Side-chain edits in a minibinder against a Leptospira glyoxalase-like domain protein

The target is a glyoxalase-like domain protein from Leptospira.

Target sequence: MLRFYASNFQSTDCSVSANLFSELFGLTIVVSSSSHAELSWPDDKGILIFNKESKNCPVGPGTVTFRMDKKKWENLKTILLSRGFIVETRDSRYVSVLDPWKNRIWFYFE

Starting binder: MTAEEVREVAEEAVPTLERELRGTVKITGDVTEKNGLFVASAEFTKDGKVLKADFIHSERYPKMLTLAIANEDGSAYRPYRWEIPPR

Computed backbone of the complex, before any changes:
């Protein structure tokens, strides 16, 4: 039986990515190095892995989706822009952003 | 920093951003502040096209200024960061 464990994102320096995501989203850093990092979601809801792309460890950019309160989006948008994310306007129910390593995060409004 | 100091920093950044982005940057609005985030409206002109932009500064990241520039239809914003010189 398969059990979900982790989502994978790419990075060029995984410790930088881990610090950024921990600061922005409150994830707990479990392992951190330039080539590999693991962050725990709050309430033990899984792992976010950053891997440096290589021939022996292909990963590519990843995509995850969060749900969030729409009323908090304008403040989060400004913070994300200040940290180097590209913000993509979609429609009234969704937005998406790209992090500095081209991973995509969707925000589905509650 | 104060809103006036953020405005001064943004004006100081303009020549470097114009050179790097190969366009014209004009601050068009007053700096507003909410919860340590400062925002000022701007315009970026390149190849005859005027694009909406915003200068952004966060007290949490005091060494950085960001210019966020929209594409033509406003469907995306791209950040360009500038390191604020020591004061």
């Amino acid at each position: 039986m398969l059990r979900f464990y982790a989502s994978n994102f790419q990075s060029t320096d995984c410790s930088v990515s881990a610090n950024l995501f921990s600061e922005l989203f409150g994830l707990t850093i479990v392992v951190s190095s330039s080539s590999h990092a693991e962050l725990s979601w709050p309430d033990d809801k899984g792992i976010l892995i950053f891997n440096k792309e290589s021939k022996n460890c292909p990963v590519g950019p990843g995509t995850v989706t969060f749900r969030m309160d729409k009323k908090k989006w304008e403040n989060l948008k400004t913070i994300l822009l200040s940290r180097g994310f590209i913000v993509e306007t979609r429609d009234s129910r969704y937005v998406s952003v790209l992090d500095p390593w081209k991973n995509r995060i969707w925000f589905y409004f509650e | 920093m104060t809103a006036e100091e953020v405005r001064e920093v943004a004006e100081e950044a303009v020549p470097t951003l114009e050179r790097e982005l190969r366009g014209t940057v004009k601050i068009t609005g007053d700096v507003t502040e909410k919860n340590g985030l400062f925002v000022a409206s701007a315009e970026f002109t390149k190849d005859g096209k005027v694009l909406k932009a915003d200068f952004i500064h966060s007290e949490r990241y005091p060494k950085m200024l960001t210019l966020a520039i929209a594409n033509e239809d406003g469907s995306a914003y791209r950040p360009y960061r500038w390191e604020i010189p020591p004061r």

All the structures and binding outcomes here are computed predictions, and none has been measured.

Q: Is predicted binding lower or higher after the binder edit Y61F?

A: Lower, so the starting binder remains the reference, our best design so far. In a binder loop, Y61 lies against target R83 and hydrogen-bonds to it. Phenylalanine lacks the hydroxyl and only grazes target S82 and R83, suggesting that a polar partner for R83 matters.

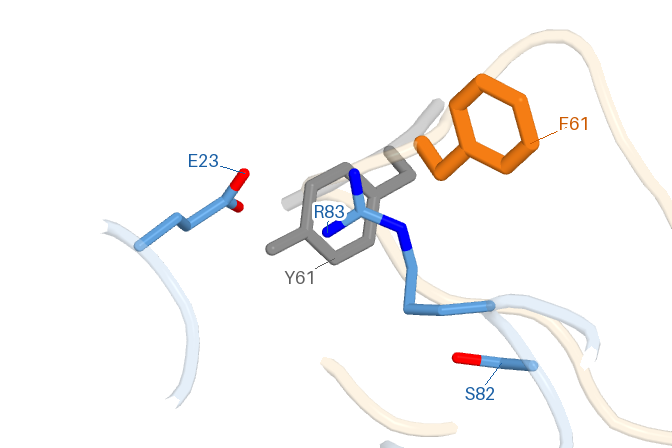
Y61F near target E23, S82 and R83, with the old side chain in gray, the new one in orange and target residues in blue. Dashes in these pictures mark polar contacts in a single prediction; the discussion ignores those that don't recur across predictions.

Q: The R60L variant and the reference are predicted to bind about equally. True or false?

A: True, and the reference stands. Binder loop residue R60 only brushes target E23, so there is probably little to lose. Leucine finds no lasting partner, although binder A76 now rests against target E88.

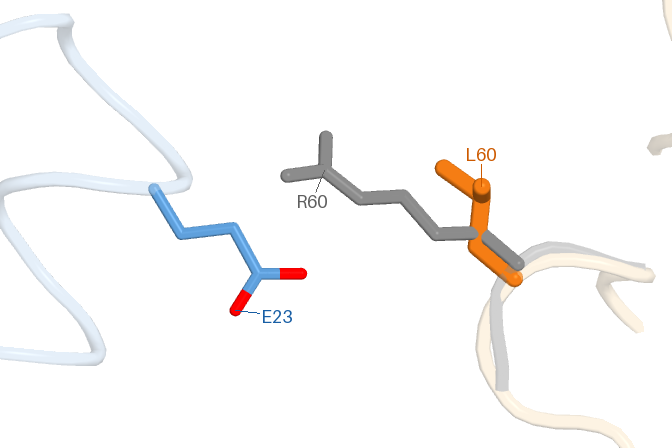
R60L shown with target E23.

Q: Is the A68F variant predicted to be worse at binding than the reference?

A: Yes, far worse. A68, on the binder's fifth strand, sets its methyl group against target L81. With phenylalanine, the binder cannot be placed reliably on the target, plausibly because the ring has no room.

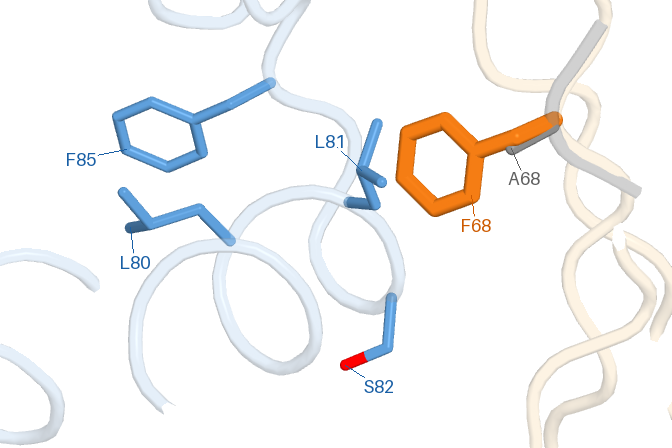
A68F overlaid on the reference pose, with target L80, L81, S82 and F85.

Q: Rank S75M against the reference: which is expected to bind more strongly?

A: Neither; they look equivalent, and serine stays. This binder loop position shares a backbone hydrogen bond with target T89, which either residue can supply. Methionine adds packing against T89, while binder R78 comes near the like-charged target K102, possibly offsetting any benefit.

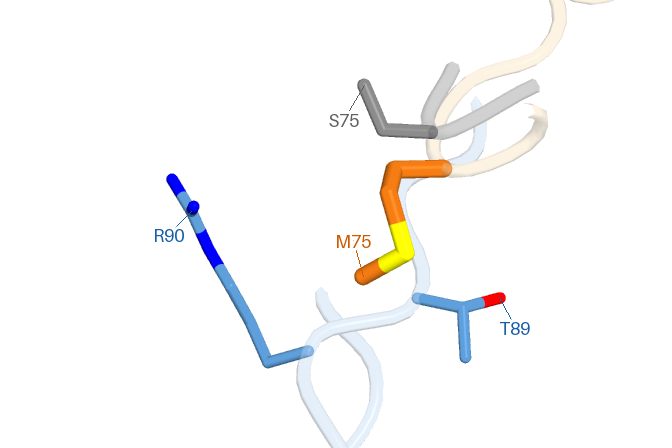
S75M shown with target T89 and R90.

Q: Does Y77H give better predicted affinity than the reference has?

A: No, much poorer. Y77, on the binder's sixth strand, leans on target L81 and forms a backbone hydrogen bond with target V87. The variant has no dependable bound structure, but a smaller, more polar ring may cover the leucine poorly.

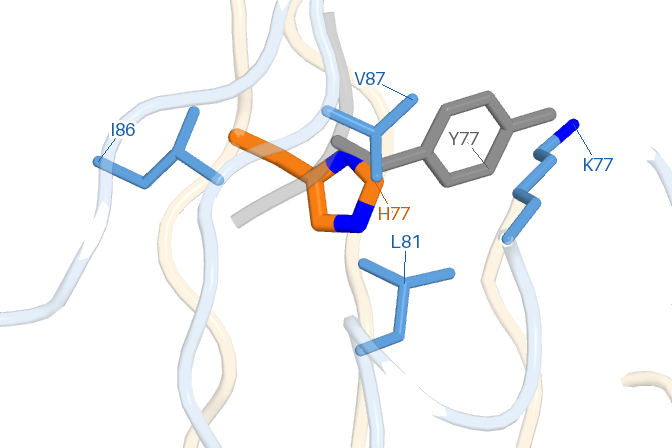
Y77H overlaid on the reference pose, with target K77, L81, I86 and V87.

Q: Is modelled binding lower or higher after S58N?

A: Higher, and this variant becomes the reference. S58, on the binder's fourth strand, scarcely reaches target S82. Asparagine extends a polar amide farther out and hydrogen-bonds to that serine, which likely explains the gain.

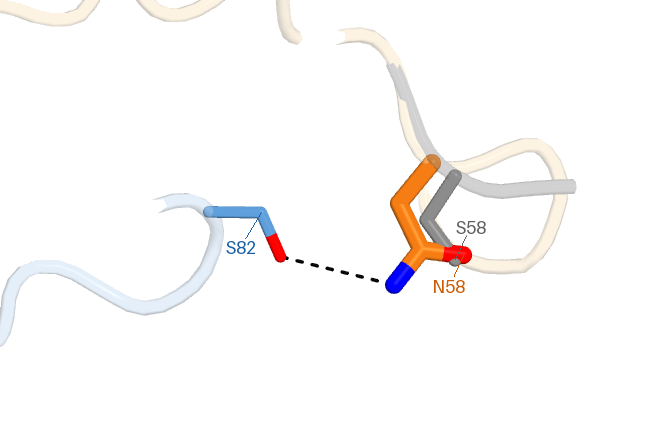
S58N shown with target S82.

Q: The A76L variant and the reference have about the same predicted affinity. True or false?

A: False; the variant's is far lower. A76, on the binder's sixth strand, makes only glancing contact with target V87 and E88. Leucine leaves the binder's placement uncertain. Its bulk might disturb the neighboring backbone pairing, though the contacts do not settle the cause.

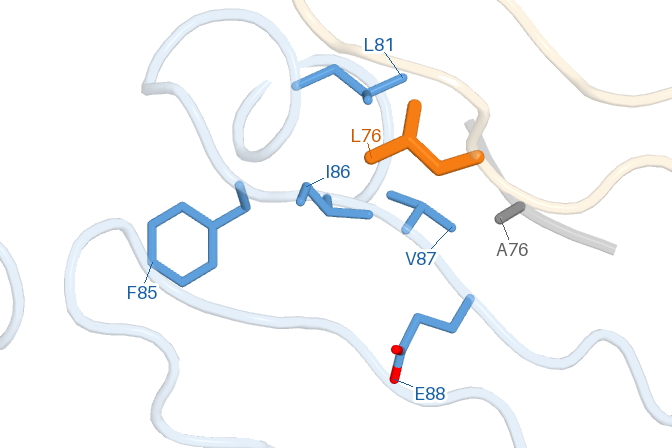
A76L overlaid on the reference pose, with target L81, F85, I86, V87 and E88.

Q: Is the Y77R variant expected to bind worse than the reference?

A: Yes, by a wide margin. In this reference, binder Y77 holds target V87 through a backbone hydrogen bond, whereas arginine yields no trustworthy complex. Since arginine offers the same backbone groups, its side chain is the likely problem: it is flexible and would bring positive charge near target K77 and R90.

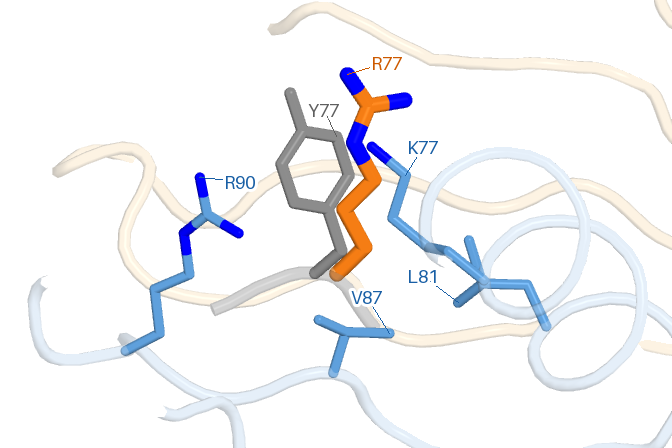
Y77R shown with target K77, L81, V87 and R90.

Q: Between the P79A variant and the reference, which has the stronger computed binding?

A: The reference. P79, on the binder's sixth strand, nestles against target L81, G84, F85 and I86. With alanine, the binder sits differently and this position meets target H36 instead. The rigid, nonpolar proline ring appears to help seat the binder on its usual patch.

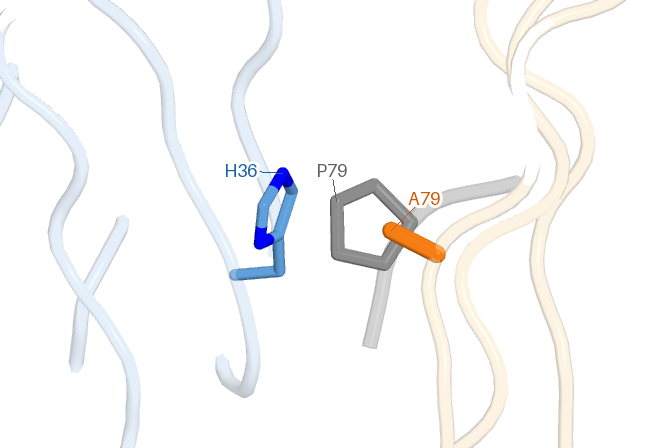
P79A shown with target H36, with the reference binder overlaid on the variant's pose.

Q: Does Y77W improve on the reference's predicted affinity?

A: Yes, and the edit is carried forward with S58N. Binder W77 retains the sixth strand's backbone hydrogen bond to target V87 and adds packing against target K77 and L81. Its broad ring can cover both a leucine and the nonpolar stem of a lysine. Together with the histidine and arginine results, this suggests a preference for a large aromatic side chain.

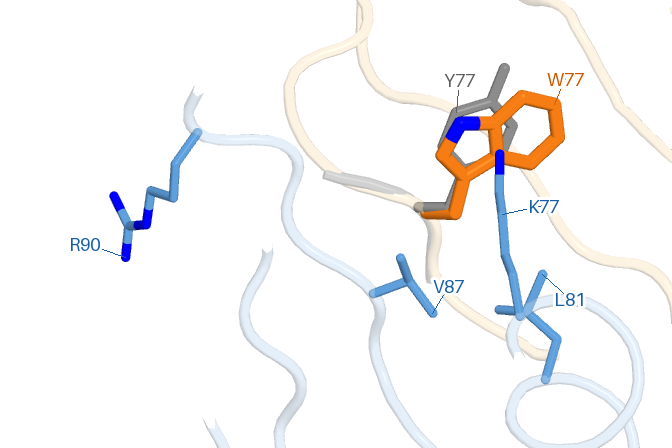
Y77W shown with target K77, L81, V87 and R90.

Q: After Y61D, is computed binding lower or higher?

A: Higher, so Y61D joins the reference. Before the edit, binder Y61 touches and hydrogen-bonds to target E23 and R83. Aspartate stays against R83 and forms a salt bridge with it, while binder T66 gains a hydrogen bond to the backbone of target S82. Phenylalanine's poorer showing fits the same reading: this loop position seems to need a polar partner for the arginine more than it needs a ring.

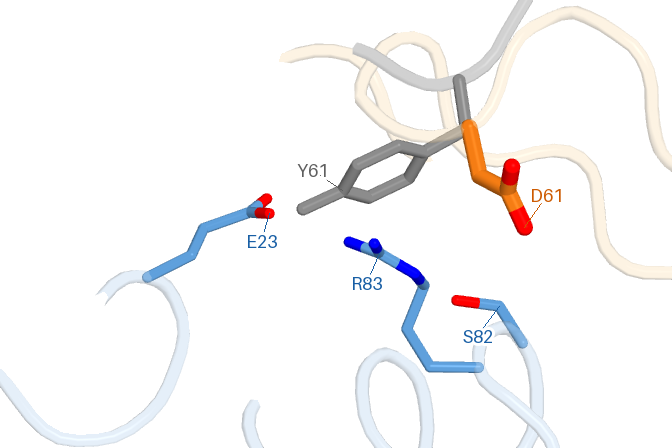
Y61D shown with target E23, S82 and R83.

Q: The R78Y variant matches the reference in predicted binding. True or false?

A: True, roughly, and arginine stays. Either side chain on the binder's sixth strand lies against target I86. That nonpolar neighbor is probably served as well by arginine's carbon chain as by a ring.

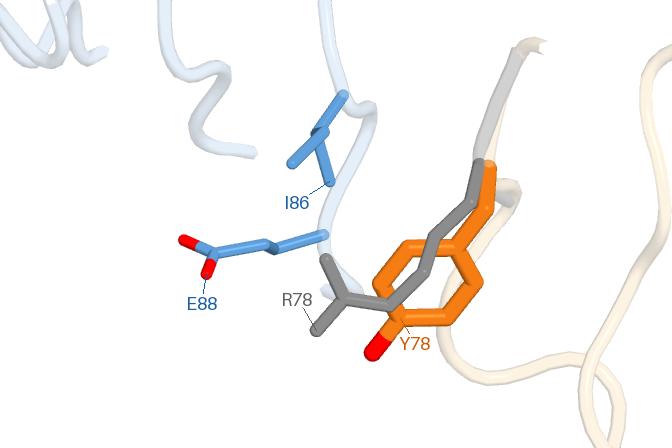
R78Y shown with target I86 and E88.

Q: Is the R60K variant modelled as a worse binder than the reference?

A: No, they are comparable, and the reference is unchanged. Binder loop residue R60 by now rests on target E23 and forms a salt bridge with it. Lysine keeps the charge but only skims target E23 and R83, so the bridge seems to contribute little.

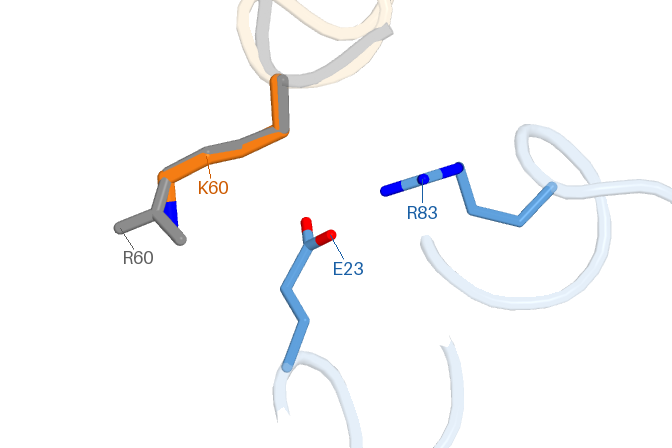
R60K shown with target E23 and R83.

Q: Rank L37Q against the reference: which is predicted to bind more strongly?

A: The reference, by far. L37, on the binder's third strand, presses against T78 and I79 of a target helix. Glutamine gives no reliable binding arrangement, presumably because its amide is costly to bury on that largely nonpolar surface.

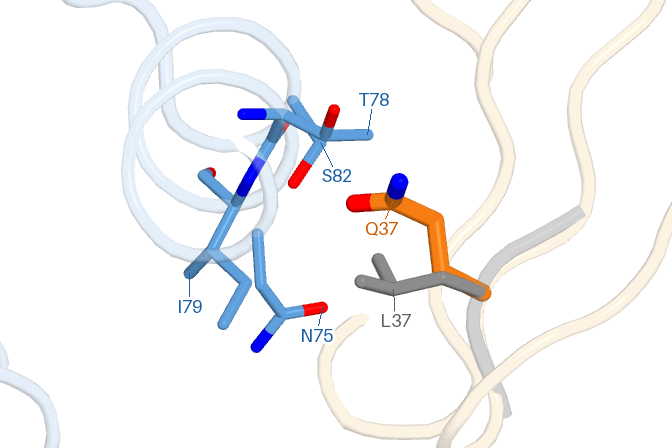
L37Q overlaid on the reference pose, with target N75, T78, I79 and S82.

Q: Does I56V give better computed affinity than the reference has?

A: No, far poorer. I56, on the binder's fourth strand, fits against target T78, L81 and S82. Valine, just one carbon smaller, keeps no stable contact. The binder shifts, its L37 leaving target I79 and its P79 leaving target L81, which suggests that isoleucine's reach supports the surrounding packing.

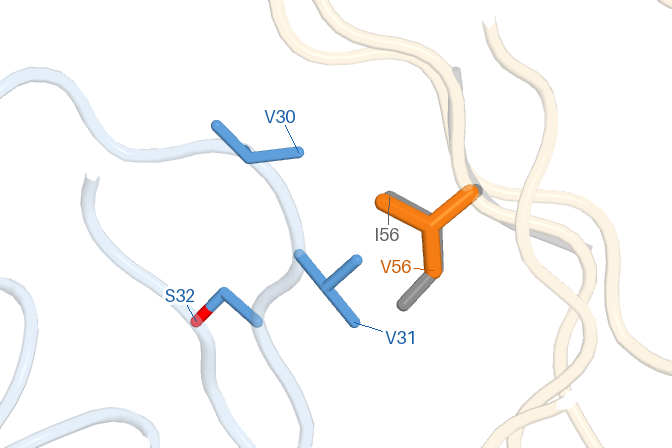
I56V shown with target V30, V31 and S32, with the reference binder overlaid on the variant's pose.

Q: Is expected binding lower or higher after R60N?

A: Neither; it is essentially the same, and the edit is not kept. The binder loop loses its packing and salt bridge with target E23, and asparagine only brushes target E23 and R83. As with leucine, removing the charge here appears to cost little.

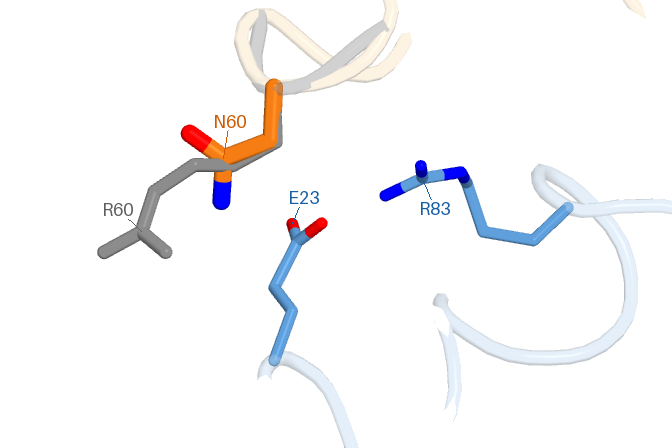
R60N shown with target E23 and R83.

Q: The R78M variant and the reference are modelled to bind about equally. True or false?

A: True, so the reference holds. Methionine takes over arginine's contact between the binder's sixth strand and target I86. Like tyrosine, it suggests that this contact depends on nonpolar surface more than on charge.

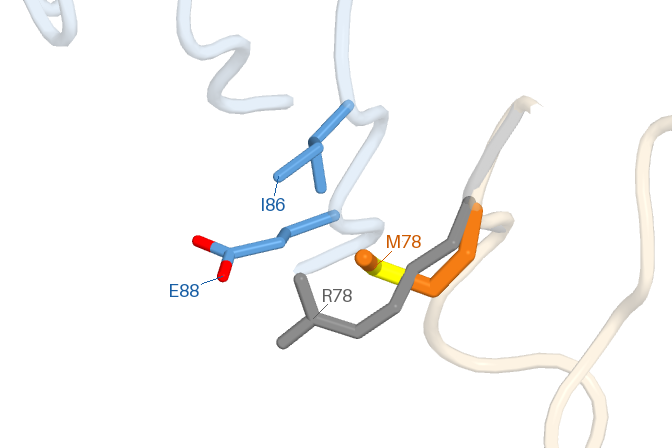
R78M shown with target I86 and E88.

Q: Is the A68I variant worse than the reference in predicted binding?

A: Yes, much worse, and alanine stays. Binder A68 tucks against target L81 from the fifth strand, whereas the isoleucine variant has no well-defined position on the target. A branched chain and an aromatic ring fare alike here, which points to a lack of space.

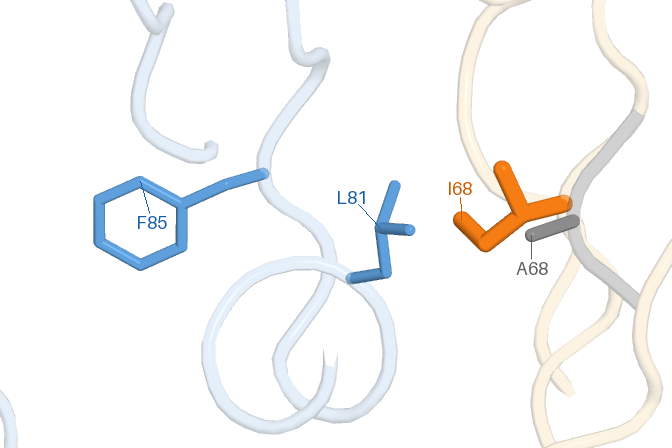
A68I overlaid on the reference pose, with target L81 and F85.

The best design of the series carries S58N, Y61D and Y77W, and it is predicted to bind far better than the starting binder, with a confidently modelled interface.

Final binder: MTAEEVREVAEEAVPTLERELRGTVKITGDVTEKNGLFVASAEFTKDGKVLKADFIHNERDPKMLTLAIANEDGSAWRPYRWEIPPR

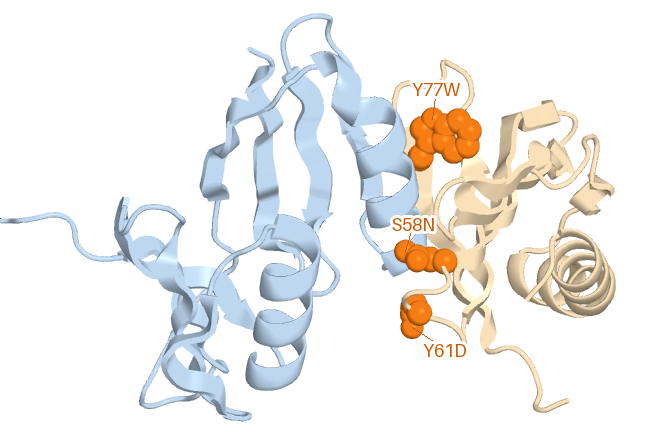
The whole final complex, with the target in pale blue, the binder in pale orange and the side chains that differ from the start as orange spheres.

The predictions favor a binder that fits closely around the target helix bearing K77, T78, I79, L81 and S82. On the binder, that means nonpolar leucine at 37, the full reach of isoleucine at 56, small alanine at 68, a large aromatic at 77 and proline at 79. Beside this patch, the backbones of binder S75 and W77 pair with those of target T89 and V87.

They also favor well-placed polar partners: binder N58 for target S82, and binder D61 for target R83. Binder positions 60, 75 and 78 tolerate the replacements tried, with no clear gain. The changes to avoid in the binder, on these predictions, are extra bulk at 68 or 76, a polar side chain at 37, trimming 56 or 79, histidine or arginine at 77, and a purely nonpolar ring at 61.